Engineer: The target is an S1C family serine protease from Streptococcus, perhaps only one domain of it. Its site mixes greasy strands and helix faces with scattered charges, so a binder has to bury oil without stranding a charge. Here are the sequences.
Target: PEITSSSVSSSGVAVEGMGFAIPANDAVAIINQLEKDGKVSRPALGVHMVNLTTLSTSQLEKAGLSNTELTSGVVIVSTQSGLPADGKLETFDVITEIDGEAIQNKSDLQSALYKHQIGDTITVTYYRNNQKQTVDIKLTHSTEELSE
Starting minibinder, 93 residues: PSVRERIIAFLARLAGAEDEEFRPVVLDAPESESAEAVRRLAERLAERNGRARVIRRRVSPDGRSQTWFVASRYRDASGRERVDAFTLDIDRI

Computed backbone of the complex, before any changes:
Amino acid sequence: PEITSSSVSSSGVAVEGMGFAIPANDAVAIINQLEKDGKVSRPALGVHMVNLTTLSTSQLEKAGLSNTELTSGVVIVSTQSGLPADGKLETFDVITEIDGEAIQNKSDLQSALYKHQIGDTITVTYYRNNQKQTVDIKLTHSTEELSE
Amino acid sequence: PSVRERIIAFLARLAGAEDEEFRPVVLDAPESESAEAVRRLAERLAERNGRARVIRRRVSPDGRSQTWFVASRYRDASGRERVDAFTLDIDRI
Repeated sequence: PEITSSSVSSSGVAVEGMGFAIPANDAVAIINQLEKDGKVSRPALGVHMVNLTTLSTSQLEKAGLSNTELTSGVVIVSTQSGLPADGKLETFDVITEIDGEAIQNKSDLQSALYKHQIGDTITVTYYRNNQKQTVDIKLTHSTEELSE
Repeated sequence: PSVRERIIAFLARLAGAEDEEFRPVVLDAPESESAEAVRRLAERLAERNGRARVIRRRVSPDGRSQTWFVASRYRDASGRERVDAFTLDIDRI
């Protein structure tokens, strides 16, 4: 069987122990062709996020999370002005559920979000100042409107 | 020495040049307001009793996955200057 794959044949330089191994991944072109053919408008929140489990003890302290009882979740790094999360979620909020479904990591959040259509409203459960809160967010924007 | 060791040694040299301004490593492209906010937060998270700077950013083709490389210059408990590097795996959605 033939597999469409790309080897790392690029000008990229692998950096041991730091995660600088940056594949010059020709699979990018193949993925873009598949996405072009399948034109699906995906809903966006307008956030940058990290998994709670990737933060060091020092980073947790700086985020006000040193006393959290949470073992997993998605930490908000920033929100993009004018997108659905703006004014609803804040830096260092920890998302733990969407519509009652547990969110343990970024992949869970993406999966839960992408079950929806633009125009849908979702209920986000999050922790702020170690207190559980909820907010409804209407998904008015697509991923095409995200900025870096 | 490995590429990582060379990068760290280069940053240590920059961090020790007191008579010259510490020069930022220029990212590949002008930053959006969102990217600037992420960079500032990444540097704040990496900060100890010293300075931290984003030295590189890699963004996936669809823009959703980002690896932010941050160098931190600080003094350890014995008073010796150190330069460490780490990554943050940040997604946007």
How does the starting design meet that problem?

Analyst: With two elements. Binder strand 3 pairs its backbone with the target's L45 to M49 stretch. There I93 reaches M49, L109, L113 and Y114, while D91 forms a salt bridge with the target's K106. Binder helix 2 lays L41 and L45 against a greasy patch that includes the target's V77 and F92. At the edge, the binder's R57 pairs with the target's E148. Structures and binding effects alike are computed here: plausible, but not measured.

Engineer: Take strands 2 and 3 first. With respect to the target, does the F69Y, D91Y mutant bind more tightly than the working design?

Analyst: No; binding is predicted to be far weaker, so the working design stays as it is. F69 has no steady target contact, whereas D91 pairs with M49 through its backbone and with K106 through its charge. The model finds no reliable placement for the mutant. Losing the negative charge beside K106 probably hurts, but the two substitutions came together, so the blame can't be divided.

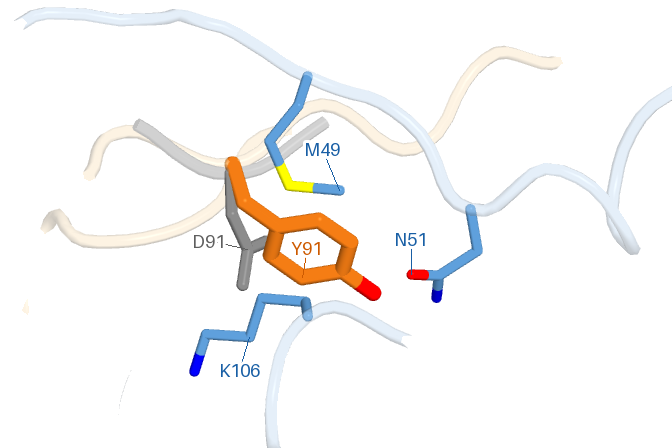
D91Y in close-up, with the old side chain gray, the new one orange and the target's M49, N51 and K106 blue. Here and below, any dashes link polar atoms that lie close in one sampled model; the text counts only contacts that most of the models share.

Engineer: Now helix 2. How is binding affected by A35V and L41F together?

Analyst: Positively, by the prediction, and the mutant becomes the working design. Residue 35 still packs on the target's E148, and residue 41 still packs on V77, T91 and F92. The contact list is unchanged, but both side chains are larger and may fill more space. Nothing here separates one substitution's effect from the other's.

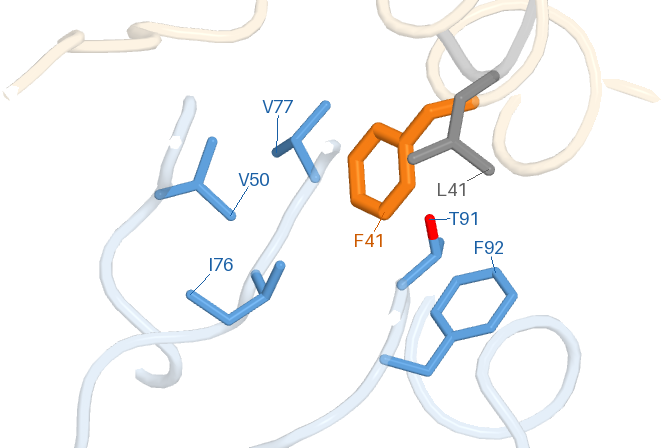
L41F in close-up, with the target's V50, I76, V77, T91 and F92.

Engineer: Back to strand 3, with D91F alone. Is it harmful or helpful?

Analyst: Harmful, apparently, and by a large predicted margin; the working design stands. F91 keeps the backbone pairing with M49 and still packs on M49 and K106, but the salt bridge to K106 is gone. The pose also shifts, costing R64 its hydrogen bond to Q110 and D89 its backbone hydrogen bond to K106. The likely reason is that a ring can't replace a negative charge facing a lysine.

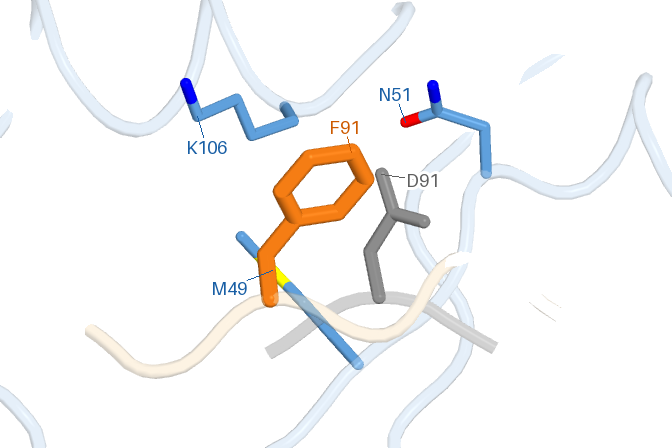
D91F in close-up, with the target's M49, N51 and K106.

Engineer: Two residues along the same strand, how does I93E change affinity for the target?

Analyst: It probably lowers it, and greatly; the substitution isn't kept. I93 pairs its backbone with the target's L45, G46 and V47, and its side chain packs on M49, L109, Q110, L113 and Y114. With E93 the model gives no dependable pose. A charged side chain is presumably a poor match for such a greasy pocket.

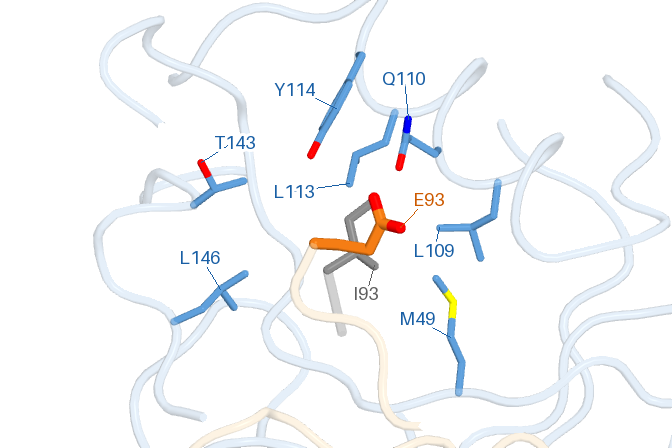
I93E in close-up, laid onto the earlier design's pose, with the target's M49, L109, Q110, L113, Y114, T143 and L146.

Engineer: On helix 2 again, does F41Y weaken the interaction between the binder and the target?

Analyst: Yes, the model expects a weaker interaction, so F41 stays. Y41 packs on the same V77, T91 and F92 as F41 does, so the contacts alone don't explain the loss. The added hydroxyl, polar against a mostly greasy patch, is a reasonable suspect.

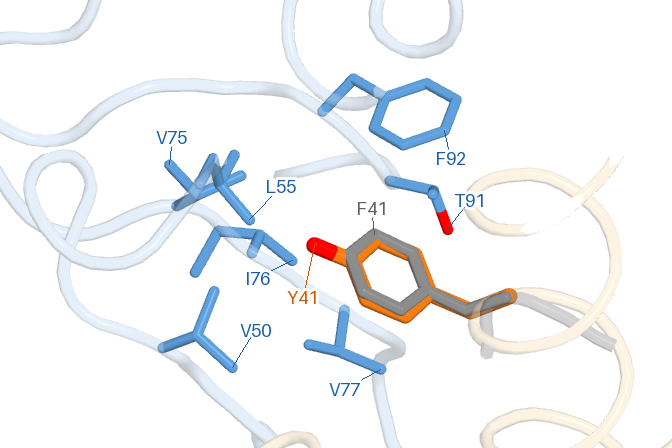
F41Y in close-up, with the target's V50, L55, V75, I76, V77, T91 and F92.

Engineer: Position 91 once more, this time with a branched aliphatic. With respect to the target, does the D91I mutant bind more tightly than the working design?

Analyst: No; binding is predicted to be far weaker, and D91 is retained. D91 has its salt bridge with K106 and its backbone pairing with M49, but the mutant has no trustworthy pose to compare. Isoleucine has no charge to offer the lysine, which probably accounts for much of the loss.

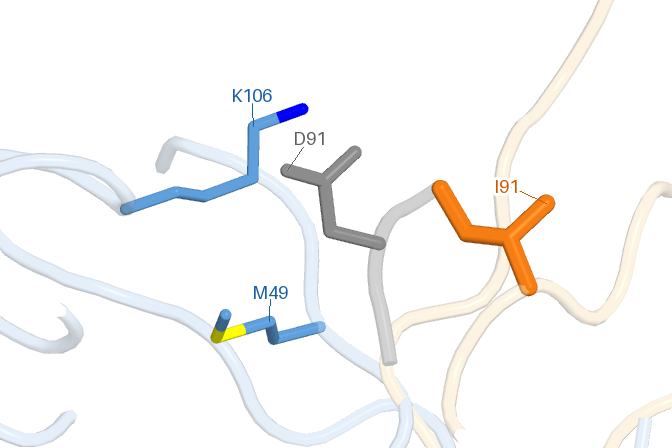
D91I in close-up, laid onto the earlier design's pose, with the target's M49 and K106.

Engineer: What about strand 2, away from the target? How is binding affected by S72V?

Analyst: Positively, according to the model, and V72 joins the working design. Neither S72 nor V72 makes a steady target contact. Elsewhere F41 gains packing on V75, while S34 loses its hydrogen bond to S147, V35 its packing on E148 and V38 its packing on H48. That balance doesn't explain the gain. Valine suits strands well, so a steadier binder fold is possible, but that is a guess.

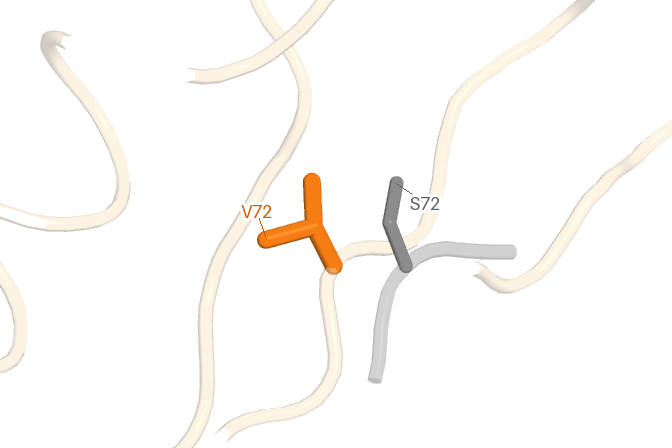
S72V in close-up, where no target residue is close enough to be drawn.

Engineer: In this new background, is F41L harmful or helpful?

Analyst: Harmful, apparently, with a large predicted drop; the working design keeps F41. L41 still packs on V77 and F92 but loses V75 and T91. Farther off, D89 gives up its backbone hydrogen bond to K106 and I93 its packing on L109, while R57 gains packing on E148. Leucine is smaller and has no ring, so it probably covers the patch less well.

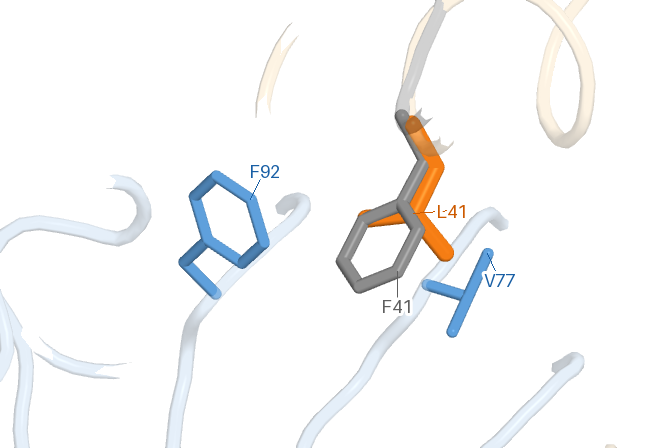
F41L in close-up, the old binder laid onto the new pose, with the target's V77 and F92.

Engineer: Next, the loop after helix 2. How does R48Q change affinity for the target?

Analyst: It probably leaves it unchanged, and the working design carries on without it. R48 only grazes the target's K62, and Q48 has no steady contact at all. With so little touching there, removing the charge presumably has little to disturb.

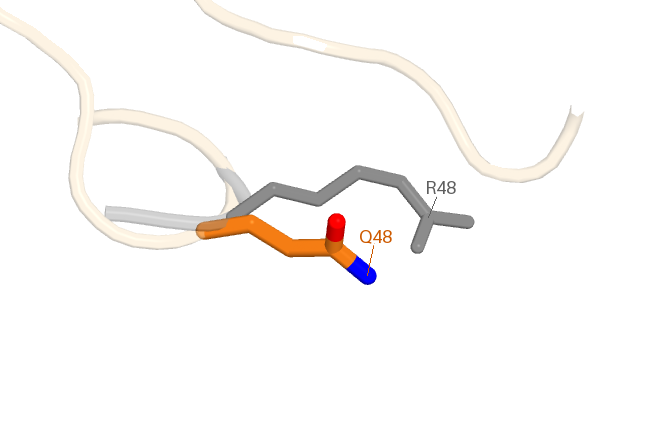
R48Q in close-up, where no target residue is close enough to be drawn.

Engineer: Does the pair E33W, I93E weaken the interaction between the binder and the target?

Analyst: Yes, the predicted interaction is far weaker, and neither substitution is kept. E33 has only slight contact with the target's T79 and S81, while I93 sits in its greasy pocket. The mutant has no reliable pose. E93 again puts a charge among greasy residues, a likely cause, though the part played by W33 can't be read from this pair.

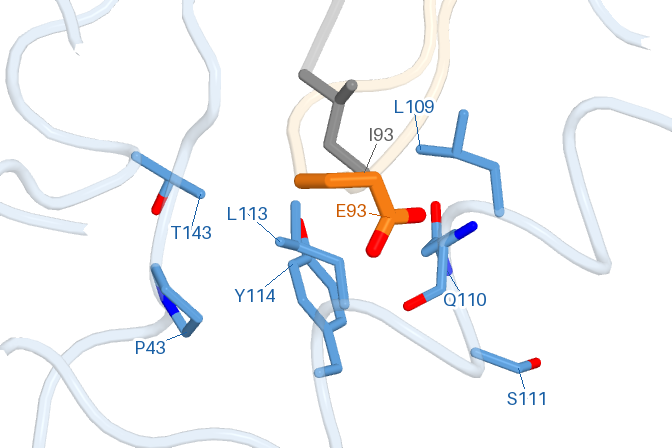
I93E from the E33W, I93E mutant in close-up, laid onto the earlier design's pose, with the target's P43, L109, Q110, S111, L113, Y114 and T143.

Engineer: One helical turn on from F41, with respect to the target, does the L45I mutant bind more tightly than the working design?

Analyst: Yes, it is predicted to bind more tightly, and I45 is carried forward. Residue 45 packs on the target's Q59 and F92 before and after. The new contacts lie elsewhere: N49 hydrogen-bonds to K62, R57 to the backbone of E148, and R64 packs on Y114. The change of shape may let the binder settle slightly differently, since size and polarity barely change.

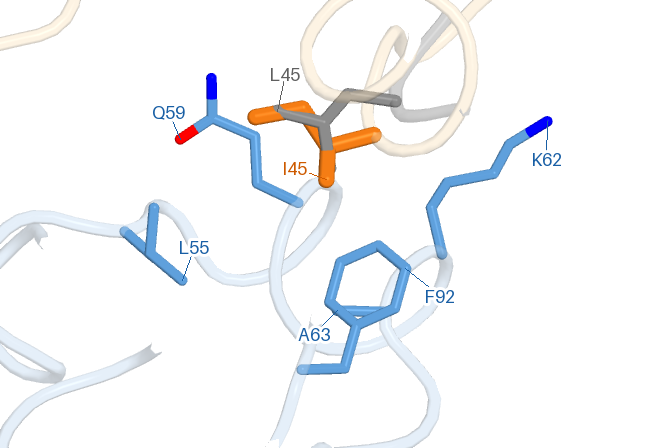
L45I in close-up, the old binder laid onto the new pose, with the target's L55, Q59, K62, A63 and F92.

Engineer: Between D91 and I93 sits an arginine. How is binding affected by R92L?

Analyst: It isn't, really, as far as the model can tell, so R92 remains. L92 keeps the packing on the target's H48 and L146 but loses the hydrogen bond to the backbone of S147. That bond seems to add little here, perhaps because the greasy contact persists.

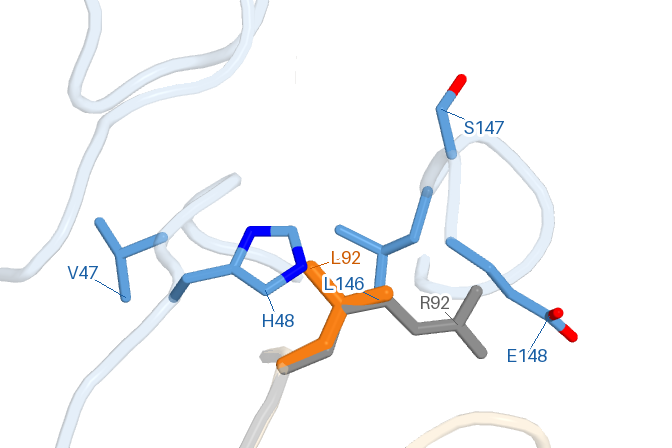
R92L in close-up, with the target's V47, H48, L146, S147 and E148.

Engineer: Position 93 again, now polar but uncharged. Is I93Q harmful or helpful?

Analyst: Harmful, apparently, and the predicted loss is large; I93 stays. Q93 keeps the backbone pairing with L45, G46 and V47, adds a hydrogen bond to the backbone of P43, and still packs on L109 and L113. It loses M49, Q110 and Y114, and R64 also stops packing on Y114. So polarity alone, without charge, probably suits this pocket badly.

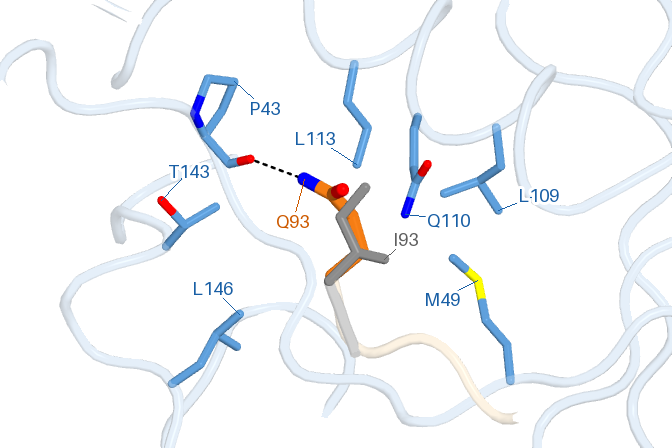
I93Q in close-up, with the target's P43, M49, L109, Q110, L113, T143 and L146.

Engineer: How does I90Y, at the start of that stretch, change affinity for the target?

Analyst: It probably lowers it, by a wide margin, so I90 is kept. I90 packs on the target's H48, V50 and V77. Y90 gains a hydrogen bond to H48 but loses V50. The pose shifts, and E33 loses its hydrogen bonds to S81 and N49 its bond to K62. The bulkier, more polar side chain probably fits less well beside the valines.

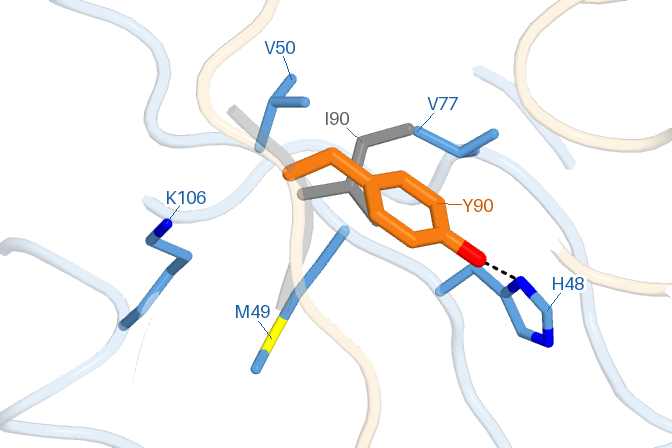
I90Y in close-up, with the target's H48, M49, V50, V77 and K106.

Engineer: Does the pair F41E, I45L weaken the interaction between the binder and the target?

Analyst: Yes, a weaker interaction is predicted, and the working design is unchanged. Neither E41 nor L45 keeps a steady target contact. The pose shifts: V3 now packs on H48 and Q80 and R6 on S78, while E33 and S34 lose their hydrogen bonds to S81 and E148. A charge at 41 is a likely culprit against that greasy patch, but the pair doesn't isolate it.

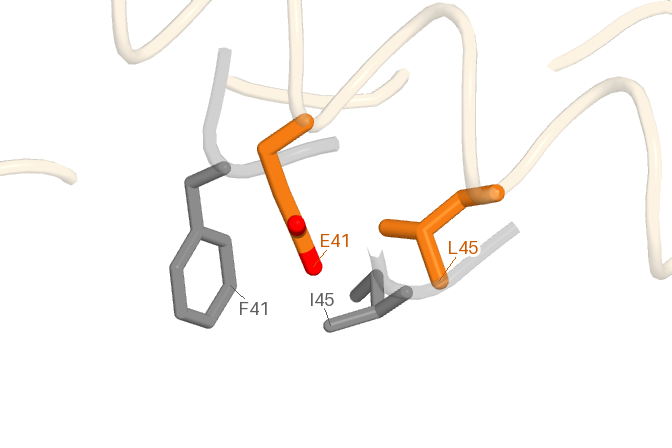
F41E and I45L in close-up, the old binder laid onto the new pose, with no target residue close enough to be drawn.

Engineer: And at the edge, with respect to the target, does the R57K mutant bind more tightly than the working design?

Analyst: No, binding is predicted to be essentially unchanged, and R57 stays. K57 keeps the hydrogen bond to the backbone of the target's E148 but loses the packing and the salt bridge. Lysine is still positive near that glutamate, which may be enough.

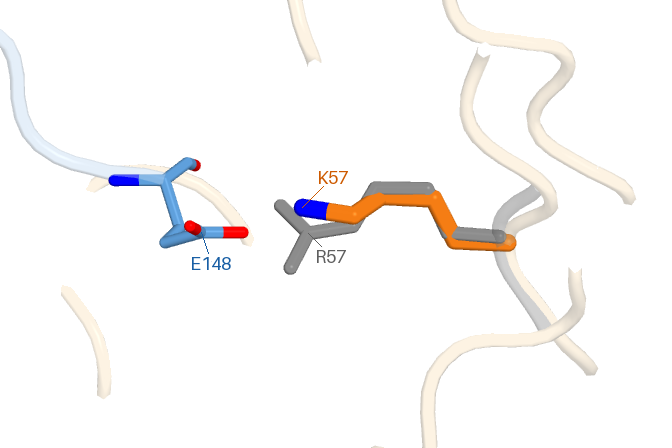
R57K in close-up, with the target's E148.

Engineer: Which design comes out on top?

Analyst: The L45I mutant, which carries A35V, L41F, S72V and L45I together. It is predicted to bind far better than the starting design.
Final design: PSVRERIIAFLARLAGAEDEEFRPVVLDAPESESVEAVRRFAERIAERNGRARVIRRRVSPDGRSQTWFVAVRYRDASGRERVDAFTLDIDRI

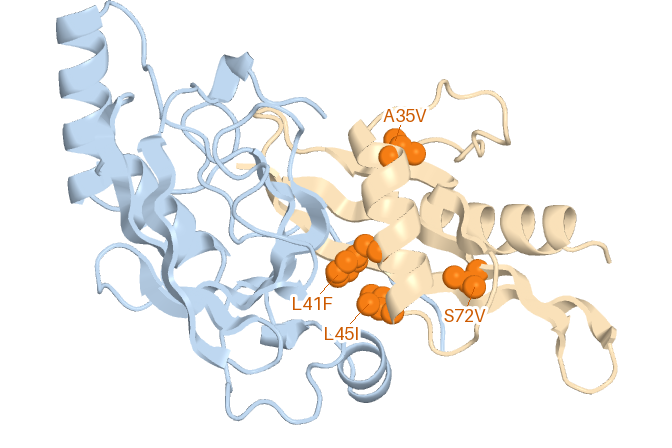
The whole final complex, target pale blue and binder pale orange, with the side chains that differ from the start as orange spheres.

Engineer: So what does this target want from a binder?

Analyst: The predictions favor a strand paired with the target's L45 to M49, with three demanding positions. At 93 they favor a greasy side chain such as isoleucine among M49, L109, L113 and Y114; glutamate and glutamine both fare far worse. At 91 they favor aspartate facing K106, since phenylalanine and isoleucine each cost a great deal. At 90, isoleucine is favored over tyrosine beside V50 and V77.

On the helix, position 41 favors phenylalanine against V77, T91 and F92, over both tyrosine and leucine. Position 45 favors isoleucine over leucine by F92, though the contacts don't say why. The value of V35 alone is unresolved, and V72 helps without touching the target. Positions 48, 57 and 92 tolerate the single changes tried. What to avoid is polarity or charge in the greasy pockets, and an uncharged side chain opposite K106.